Shaping a minibinder against a dioxygenase beta subunit

An isoleucine on a loop of the target sat among five binder side chains in the finished model, and four of them already surrounded it at the start. The target was the beta subunit of an aromatic-ring-hydroxylating dioxygenase from Alphaproteobacteria, and the binder was a helical protein of 92 residues. All structures and binding effects were predicted by computer, not measured.

Target sequence: MLSENYLDRLRLEEFFAEYVACLDEVRLEDWPEFFTEDGTYGLWARENSEAGLPAPMFLCRNKRQMKDRVTSYREANIYPDHWNRHLVSATRVTRSDRNEISAQSNYLVVQTRLDGETFIYQAGRCADRFARDEGRLLLRERRIIYDTLAVRTLFVLPV

Starting binder sequence: SVLEKMDRVMKKYKDDIAGYNDPDGKLLKKMISDFRKLVKEAMKNEDAPDAEEVLEKLKEMYQVLIELYLKHKFAMMELEDPEEFRRRYGLH

Backbone model:
């Protein structure tokens, strides 16, 4: 019999497989649906996170704001010729109860551009809280702490 | 062209925030106006030797303006819906 902690890790792996496929396939209209209605999504530079500074690079405070960000991308994007590949690994369950799972993972985004060059676009870690909803998981909170120090506010697609 | 799209999007964003008179909204409107002048100048000089370098710098500015626009939009949404703000932080 598998432990509940081990089963939760498998549930998270299944969740992330669908989540990264959504982003890699640029199915952005589906992306907010991975979250609860009051779910949050934010990016912090590692330097600011370690200093205890609360200011994110950007923050969606609910699903409505996630949808507005998707609308902005679809309207304003001028870069149609690149491919992202999201890799999530080393997922650890940090808290689990009947209603919620908390987890930490490492992430890597590899980007391939029009000239065919492939390179590391972003790397960091994520801290996630999930609600259990009728046999599936929804993000209640996704906190991305990125290690890539040269990144400015040029983020276009979600992580 | 990319220049035409950047100008069209920034015109729309400026129109969307036209009614905001907070300090950040005013600054953003000025930044967008200045950017649009630079884009229109670049359109007149597409044959210039540095045209590609100018275009790449304008693309960077464009992305910054998009993020500032979204940041301002989300901040105004929070001021208009304080109930959502309280729900997010657990205060009642």
């Amino acid at each position: 019999m598998l432990s509940e902690n081990y089963l939760d890790r498998l549930r998270l792996e299944e969740f992330f497989a669908e989540y990264v496929a959504c982003l890699d396939e640029v199915r952005l209209e589906d992306w907010p649906e991975f979250f609860t209605e009051d779910g949050t999504y934010g990016l912090w530079a590692r330097e600011n996170s370690e200093a205890g500074l609360p200011a994110p690079m950007f923050l969606c405070r609910n699903k409505r704001q996630m949808k507005d960000r998707v609308t902005s991308y679809r309207e304003a994007n001028i870069y149609p010729d690149h491919w992202n590949r999201h890799l999530v690994s080393a997922t650890r369950v940090t808290r689990s109860d009947r209603n919620e799972i908390s987890a930490q993972s490492n992430y890597l985004v590899v980007q391939t551009r029009l000239d065919g060059e492939t390179f590391i676009y972003q790397a960091g870690r994520c801290a996630d809280r999930f609600a259990r909803d009728e046999g599936r998981l929804l993000l209640r909170e996704r906190r991305i702490i990125y290690d890539t120090l040269a990144v400015r506010t040029l983020f276009v697609l979600p992580v | 062209s990319v220049l035409e799209k950047m100008d069209r999007v920034m015109k729309k964003y400026k129109d969307d925030i036209a009614g905001y008179n907070d300090p950040d909204g005013k600054l953003l409107k000025k930044m967008i106006s200045d950017f649009r002048k630079l884009v229109k100048e670049a359109m007149k000089n597409e044959d210039a030797p540095d045209a590609e370098e100018v275009l790449e710098k304008l693309k960077e500015m464009y992305q910054v303006l998009i993020e500032l626009y979204l940041k301002h939009k989300f901040a105004m949404m929070e001021l208009e819906d304080p109930e959502e703000f309280r729900r997010r932080y657990g205060l009642h």

That isoleucine, Ile78, and the nearby target Ala76 met binder Val2, Lys5, Met6 and Val9 from helix 1, and Lys59, Tyr62 and Ile66 from helix 3. Helix 3 continued along a more polar stretch of the target, past Ser72, Arg69, Asp68, Gln65, Arg64 and Arg61. Each candidate carried one mutation made on the template, meaning the best design up to that point.

The first candidate changed phenylalanine 74 to alanine, and it seemed from the prediction that this variant bound more strongly than the starting design. On helix 3, Phe74 had rested against target Gln65 and Asp68. Ala74 kept only Gln65, while binder Leu70 gained a contact with Asp68. Removing a bulky ring from this polar surface may have let the helix settle more comfortably. This candidate became the template.

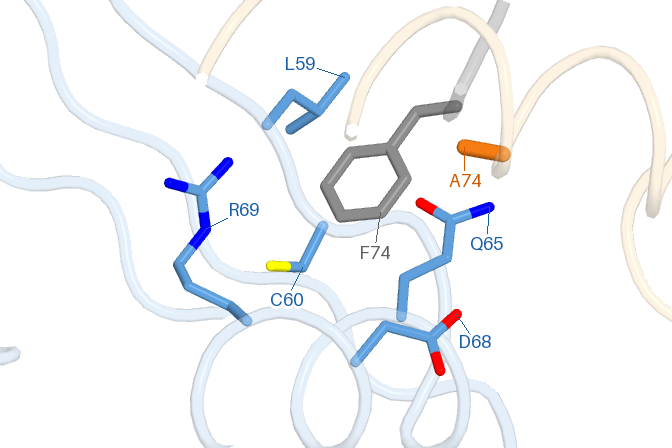
Phenylalanine 74 to alanine, with the old side chain in gray, the new one in orange, and target residues including Gln65 and Asp68 in blue. Only one of the repeated predictions is pictured each time, with dashes for its possible hydrogen bonds; the discussion ignores those that don't recur across predictions.

When the mutation of glutamate 67 to methionine was introduced, the modelled complex was weaker. Glu67, on helix 3, had formed a salt bridge with target Arg69, whereas Met67 only grazed target Met57. Binder Ile66 gained target Ala76 but lost Phe155, and binder Gln63 lost target Leu154. A faint hydrophobic contact was probably poor compensation for a charge pair, and Glu67 stayed.

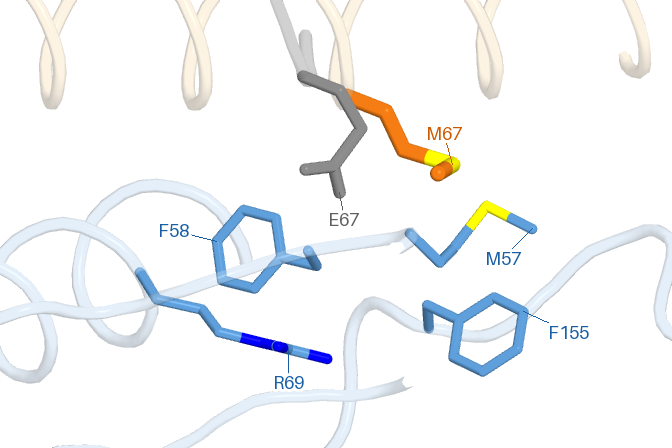
Glutamate 67 to methionine, near target Met57, Phe58, Arg69 and Phe155.

For glutamine 63 to glutamate, predicted binding was steady. Gln63, one turn earlier on helix 3, had touched target Thr153, Leu154 and Phe155. Glu63 kept the latter two and exchanged Thr153 for packing and a hydrogen bond with target Tyr79. The cost of partly burying a charge may have cancelled the benefit of that bond. The template kept Gln63.

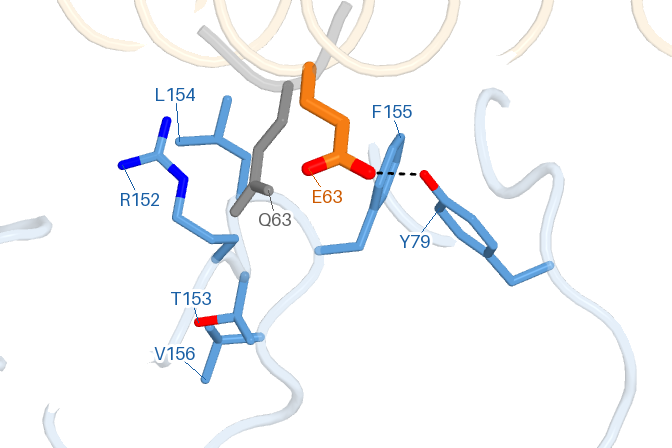
Glutamine 63 to glutamate, near target Tyr79, Thr153, Leu154 and Phe155.

The alanine 74 to asparagine variant seemed, in the model, to bind less strongly than the template. Both side chains lay against target Gln65, and the amide found no new hydrogen bond with the target. It presumably added bulk and a polar group without earning anything for either, so Ala74 was retained.

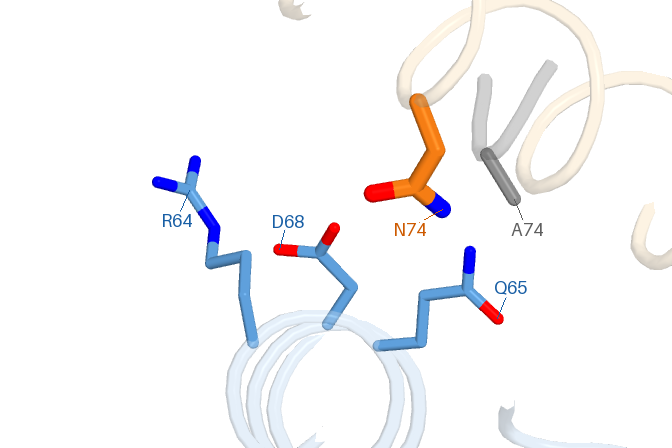
Alanine 74 to asparagine, beside target Arg64, Gln65 and Asp68.

When methionine 77 was changed to glutamate, the predicted complex was tighter. Both residues leaned on target Arg64 from the later part of helix 3, and Glu77 also brought its negative charge close to that of target Asp68. Attraction to the positive arginine plausibly outweighed this repulsion. Glu77 joined Ala74 in the template.

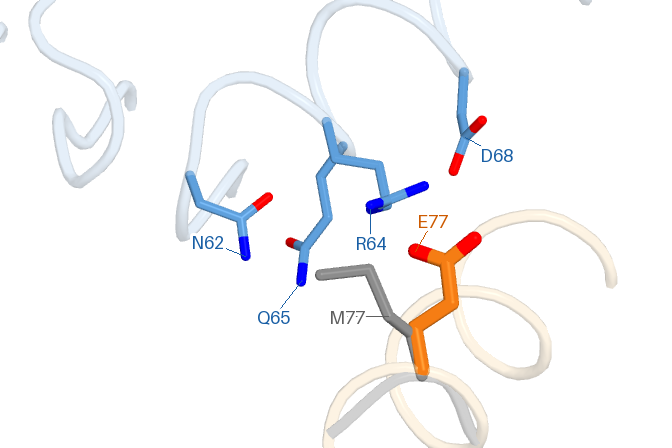
Methionine 77 to glutamate, with target Asn62, Arg64, Gln65 and Asp68.

For leucine 70 to methionine, computed binding was lower. At this helix 3 position, both side chains touched target Asp68, Arg69 and Ser72, so the contacts did not explain the difference. One possibility was that branched leucine filled the space better than flexible methionine, which gives up more freedom on being held still. Leu70 remained.

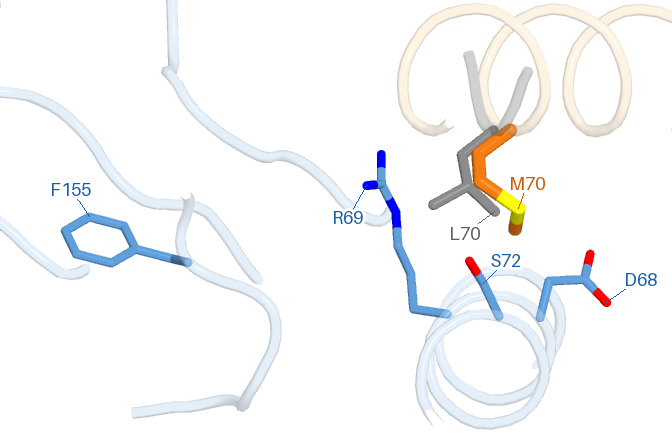
Leucine 70 to methionine, with target Asp68, Arg69, Ser72 and Phe155.

It seemed from the prediction that the alanine 74 to leucine variant bound far less strongly than the template. Leu74 still met target Gln65, but its neighbors suffered: binder Leu70 lost target Asp68, Glu77 lost target Arg64, and Glu78 lost its hydrogen bond to Gln65. A new contact between binder Val64 and target Leu154 suggested that the larger side chain had tilted helix 3. The template kept its alanine.

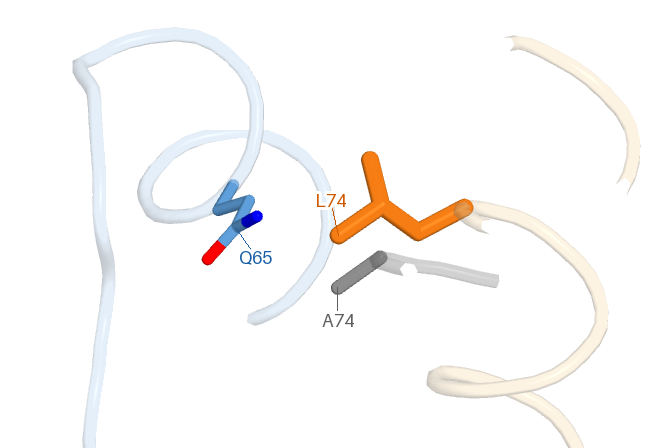
Alanine 74 to leucine, beside target Gln65.

When the mutation of isoleucine 66 to glutamate was introduced, the modelled complex was much weaker. Ile66, on helix 3, had lain against the ring of target Phe155. Glu66 preserved that contact and added a hydrogen bond to target Ser72. That bond probably could not repay the cost of stripping water from a carboxylate in such hydrophobic surroundings, and the mutation was dropped.

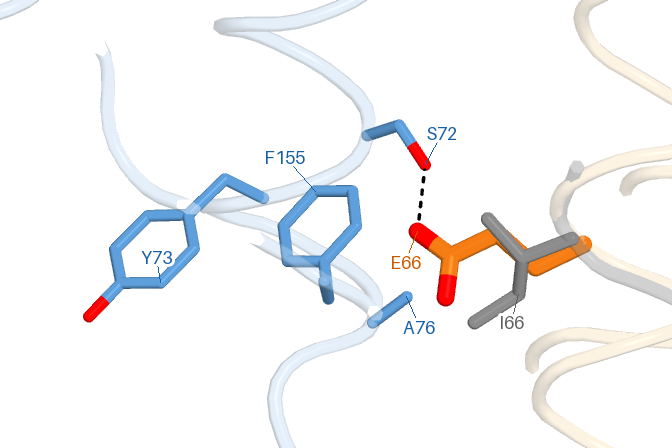
Isoleucine 66 to glutamate, among target Ser72, Tyr73, Ala76 and Phe155.

For tyrosine 62 to valine, predicted binding was far lower. Tyr62 had reached from helix 3 to cover target Ala76 and Ile78 and to hydrogen bond with the Ala76 backbone. The short valine merely brushed Ile78, and binder Glu78 also lost its bond to target Gln65. New contacts from binder Tyr89 to target Asp38 and Asn62 did not make up the loss. Both ring and hydroxyl may have mattered, although this mutation could not separate them. Tyr62 stayed.

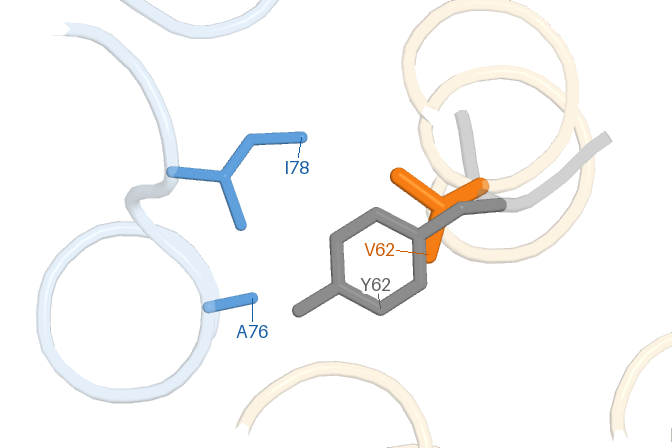
Tyrosine 62 to valine, next to target Ala76 and Ile78.

The isoleucine 66 to tyrosine variant appeared, by computation, to bind less strongly than the template. Tyr66 kept target Phe155, added Ser72 and Ala76, and hydrogen bonded to the backbone of target Tyr73, while binder Tyr62 also reached Phe155. However, binder Tyr13 lost its hydrogen bond to Ser72, and binder Leu70 and Lys73 both lost target Asp68. Accommodating the ring and its hydroxyl apparently cost more than it gained, so Ile66 was kept.

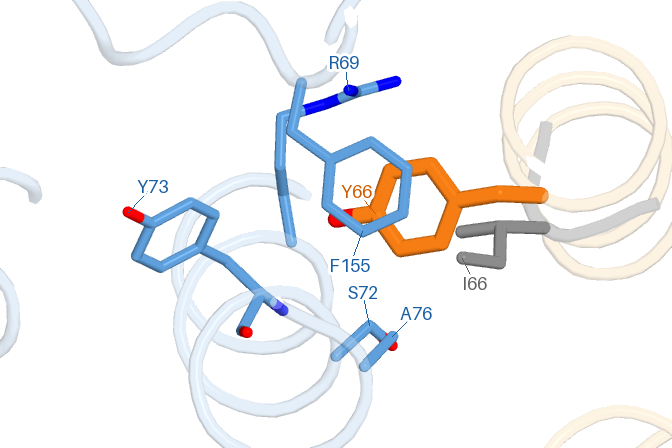
Isoleucine 66 to tyrosine, among target Ser72, Tyr73, Ala76 and Phe155.

When isoleucine 66 was changed to phenylalanine, the predicted strength of the complex was essentially no different. Phe66 touched target Ser72, Tyr73 and Ala76 as well as Phe155. Binder Tyr13 again lost Ser72 and Leu70 lost target Asp68, but binder Lys73 held on. Without the hydroxyl, gains and losses seemed to balance, and the template was unchanged.

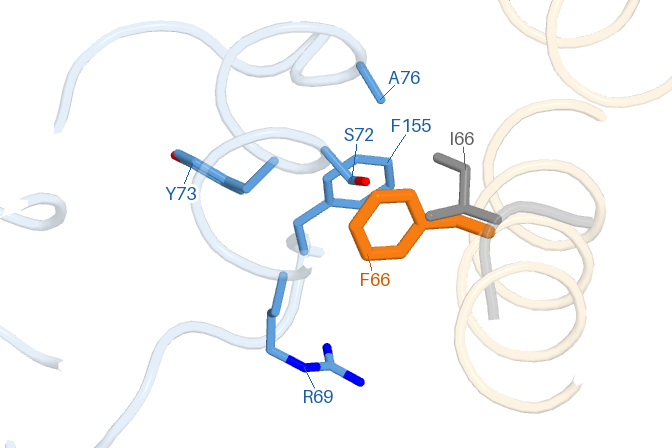
Isoleucine 66 to phenylalanine, among target Ser72, Tyr73, Ala76 and Phe155.

For valine 9 to arginine, computed binding was far lower. Val9, on helix 1, had made a small hydrophobic contact with target Ala76. The variant could not be placed reliably on the target, so its contacts were unknown. A long, charged side chain probably did not fit where the two proteins came so close. Val9 was retained.

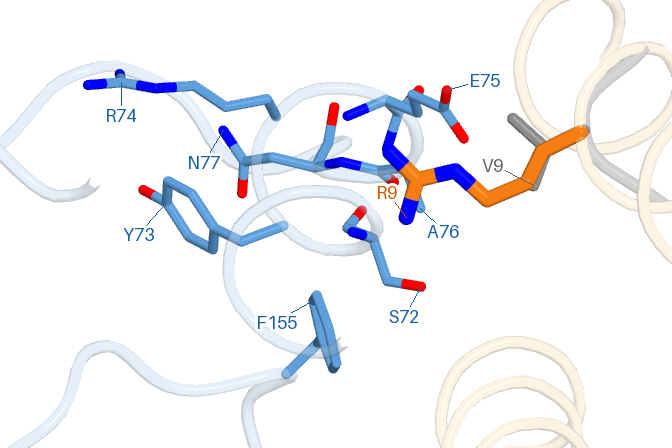
Valine 9 to arginine, overlaid on the template's pose near target Ser72, Glu75, Ala76 and Asn77.

It seemed that the isoleucine 66 to tryptophan variant bound about as strongly as the template in the model. Beyond target Phe155, Trp66 reached Arg69, Ser72 and Tyr73 and hydrogen bonded to Ser72. Binder Tyr62 gained Phe155, but Leu70 lost target Asp68 and Glu77 lost target Arg64. A broader local footprint again appeared to be offset farther along the helix, and Ile66 stayed.

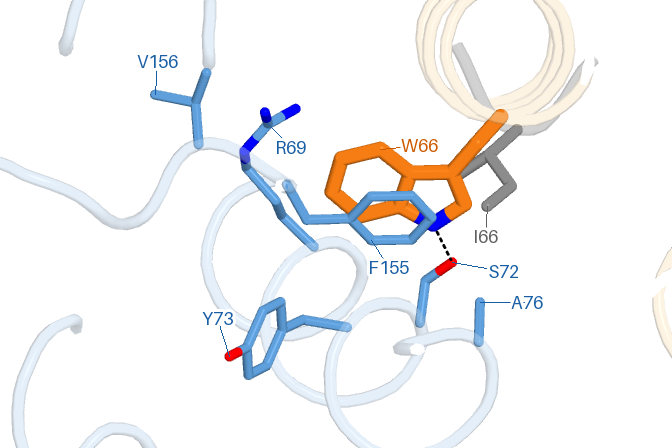
Isoleucine 66 to tryptophan, among target Arg69, Ser72, Tyr73 and Phe155.

When the mutation of leucine 70 to phenylalanine was introduced, the modelled complex was much weaker. Phe70 touched the same target residues, Asp68, Arg69 and Ser72. Yet binder Lys73 lost Asp68, and binder Ala74 and Glu78 both parted from target Gln65. The rigid ring may have wedged the following turns of helix 3 away from the surface. The template kept Leu70.

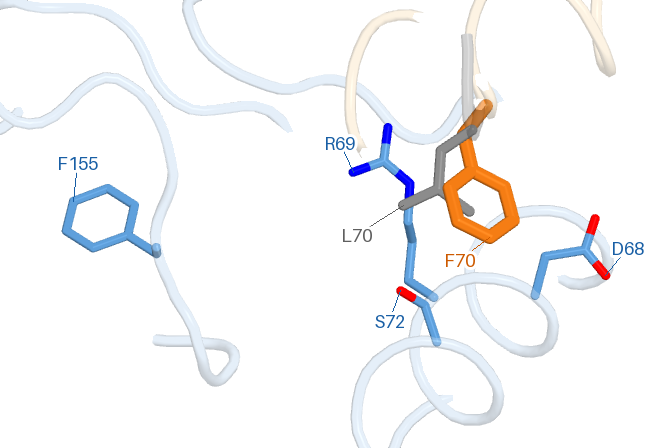
Leucine 70 to phenylalanine, with target Asp68, Arg69, Ser72 and Phe155.

For proline 82 to serine, predicted binding was higher. Neither residue, at the far end of helix 3, made a lasting contact with the target, so the contacts offered no explanation. Proline restricts the backbone, and serine might have helped indirectly by letting this segment relax. Ser82 was carried into the template.

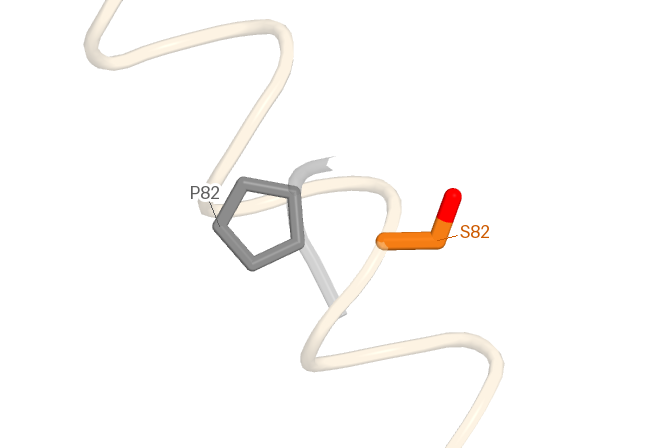
Proline 82 to serine, with no target residue near enough to be drawn.

The glutamate 60 to aspartate variant seemed, in the prediction, to bind about as strongly as the template. Neither side chain engaged the target consistently from this position early in helix 3. Shortening it while keeping the charge presumably changed little, and Glu60 remained.

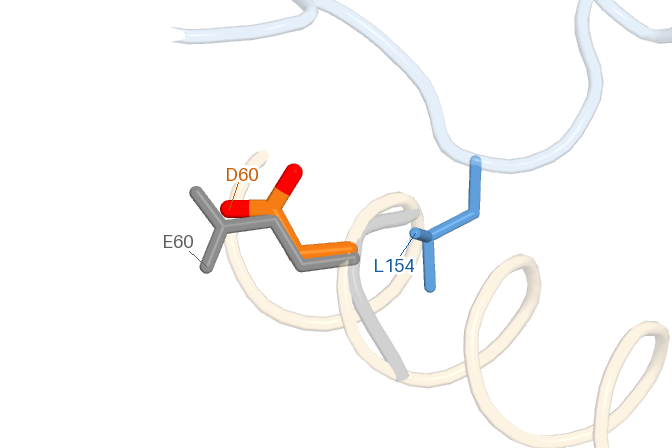
Glutamate 60 to aspartate, with target Leu154.

The best design overall therefore combined phenylalanine 74 to alanine, methionine 77 to glutamate and proline 82 to serine. It was predicted to bind far better than the starting design, and its interface was modelled with confidence. In that model, binder Glu77 formed a salt bridge with target Arg64, although it still lay near target Asp68.

Final binder sequence: SVLEKMDRVMKKYKDDIAGYNDPDGKLLKKMISDFRKLVKEAMKNEDAPDAEEVLEKLKEMYQVLIELYLKHKAAMEELEDSEEFRRRYGLH

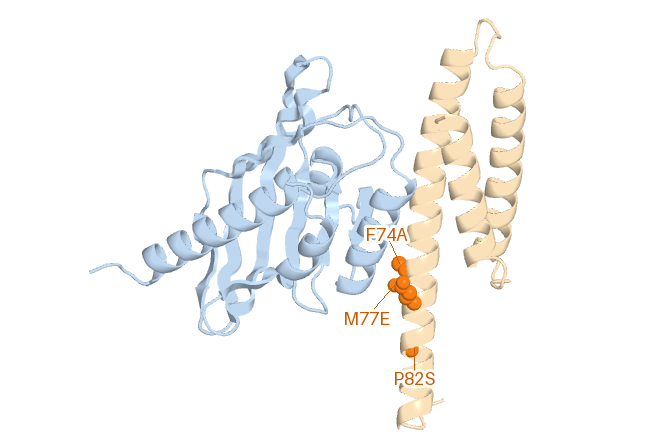
The whole final complex, with the target in pale blue, the binder in pale orange, and the side chains that differ from the start as orange spheres.

Taken together, the predictions favored a binder that covered target Ala76 and Ile78 closely, with a compact hydrophobic Val9 and a Tyr62 that supplied both packing and a backbone hydrogen bond. Against target Phe155, they favored a hydrophobic residue at binder position 66, where isoleucine sufficed and phenylalanine or tryptophan brought no net gain. Along the polar stretch, they favored leucine at binder position 70, a small alanine at 74, and glutamates at 67 and 77 facing target Arg69 and Arg64. Binder Glu78 paired similarly with target Arg61 but was never varied. Away from the interface, serine was preferred to proline at 82.

The changes to avoid, on these predictions, were arginine at 9, a short side chain at 62, glutamate or tyrosine at 66, loss of the charge at 67, methionine or phenylalanine at 70, and larger residues at 74. Extra contacts at one position were no guarantee of better predicted binding, especially when neighboring residues lost theirs.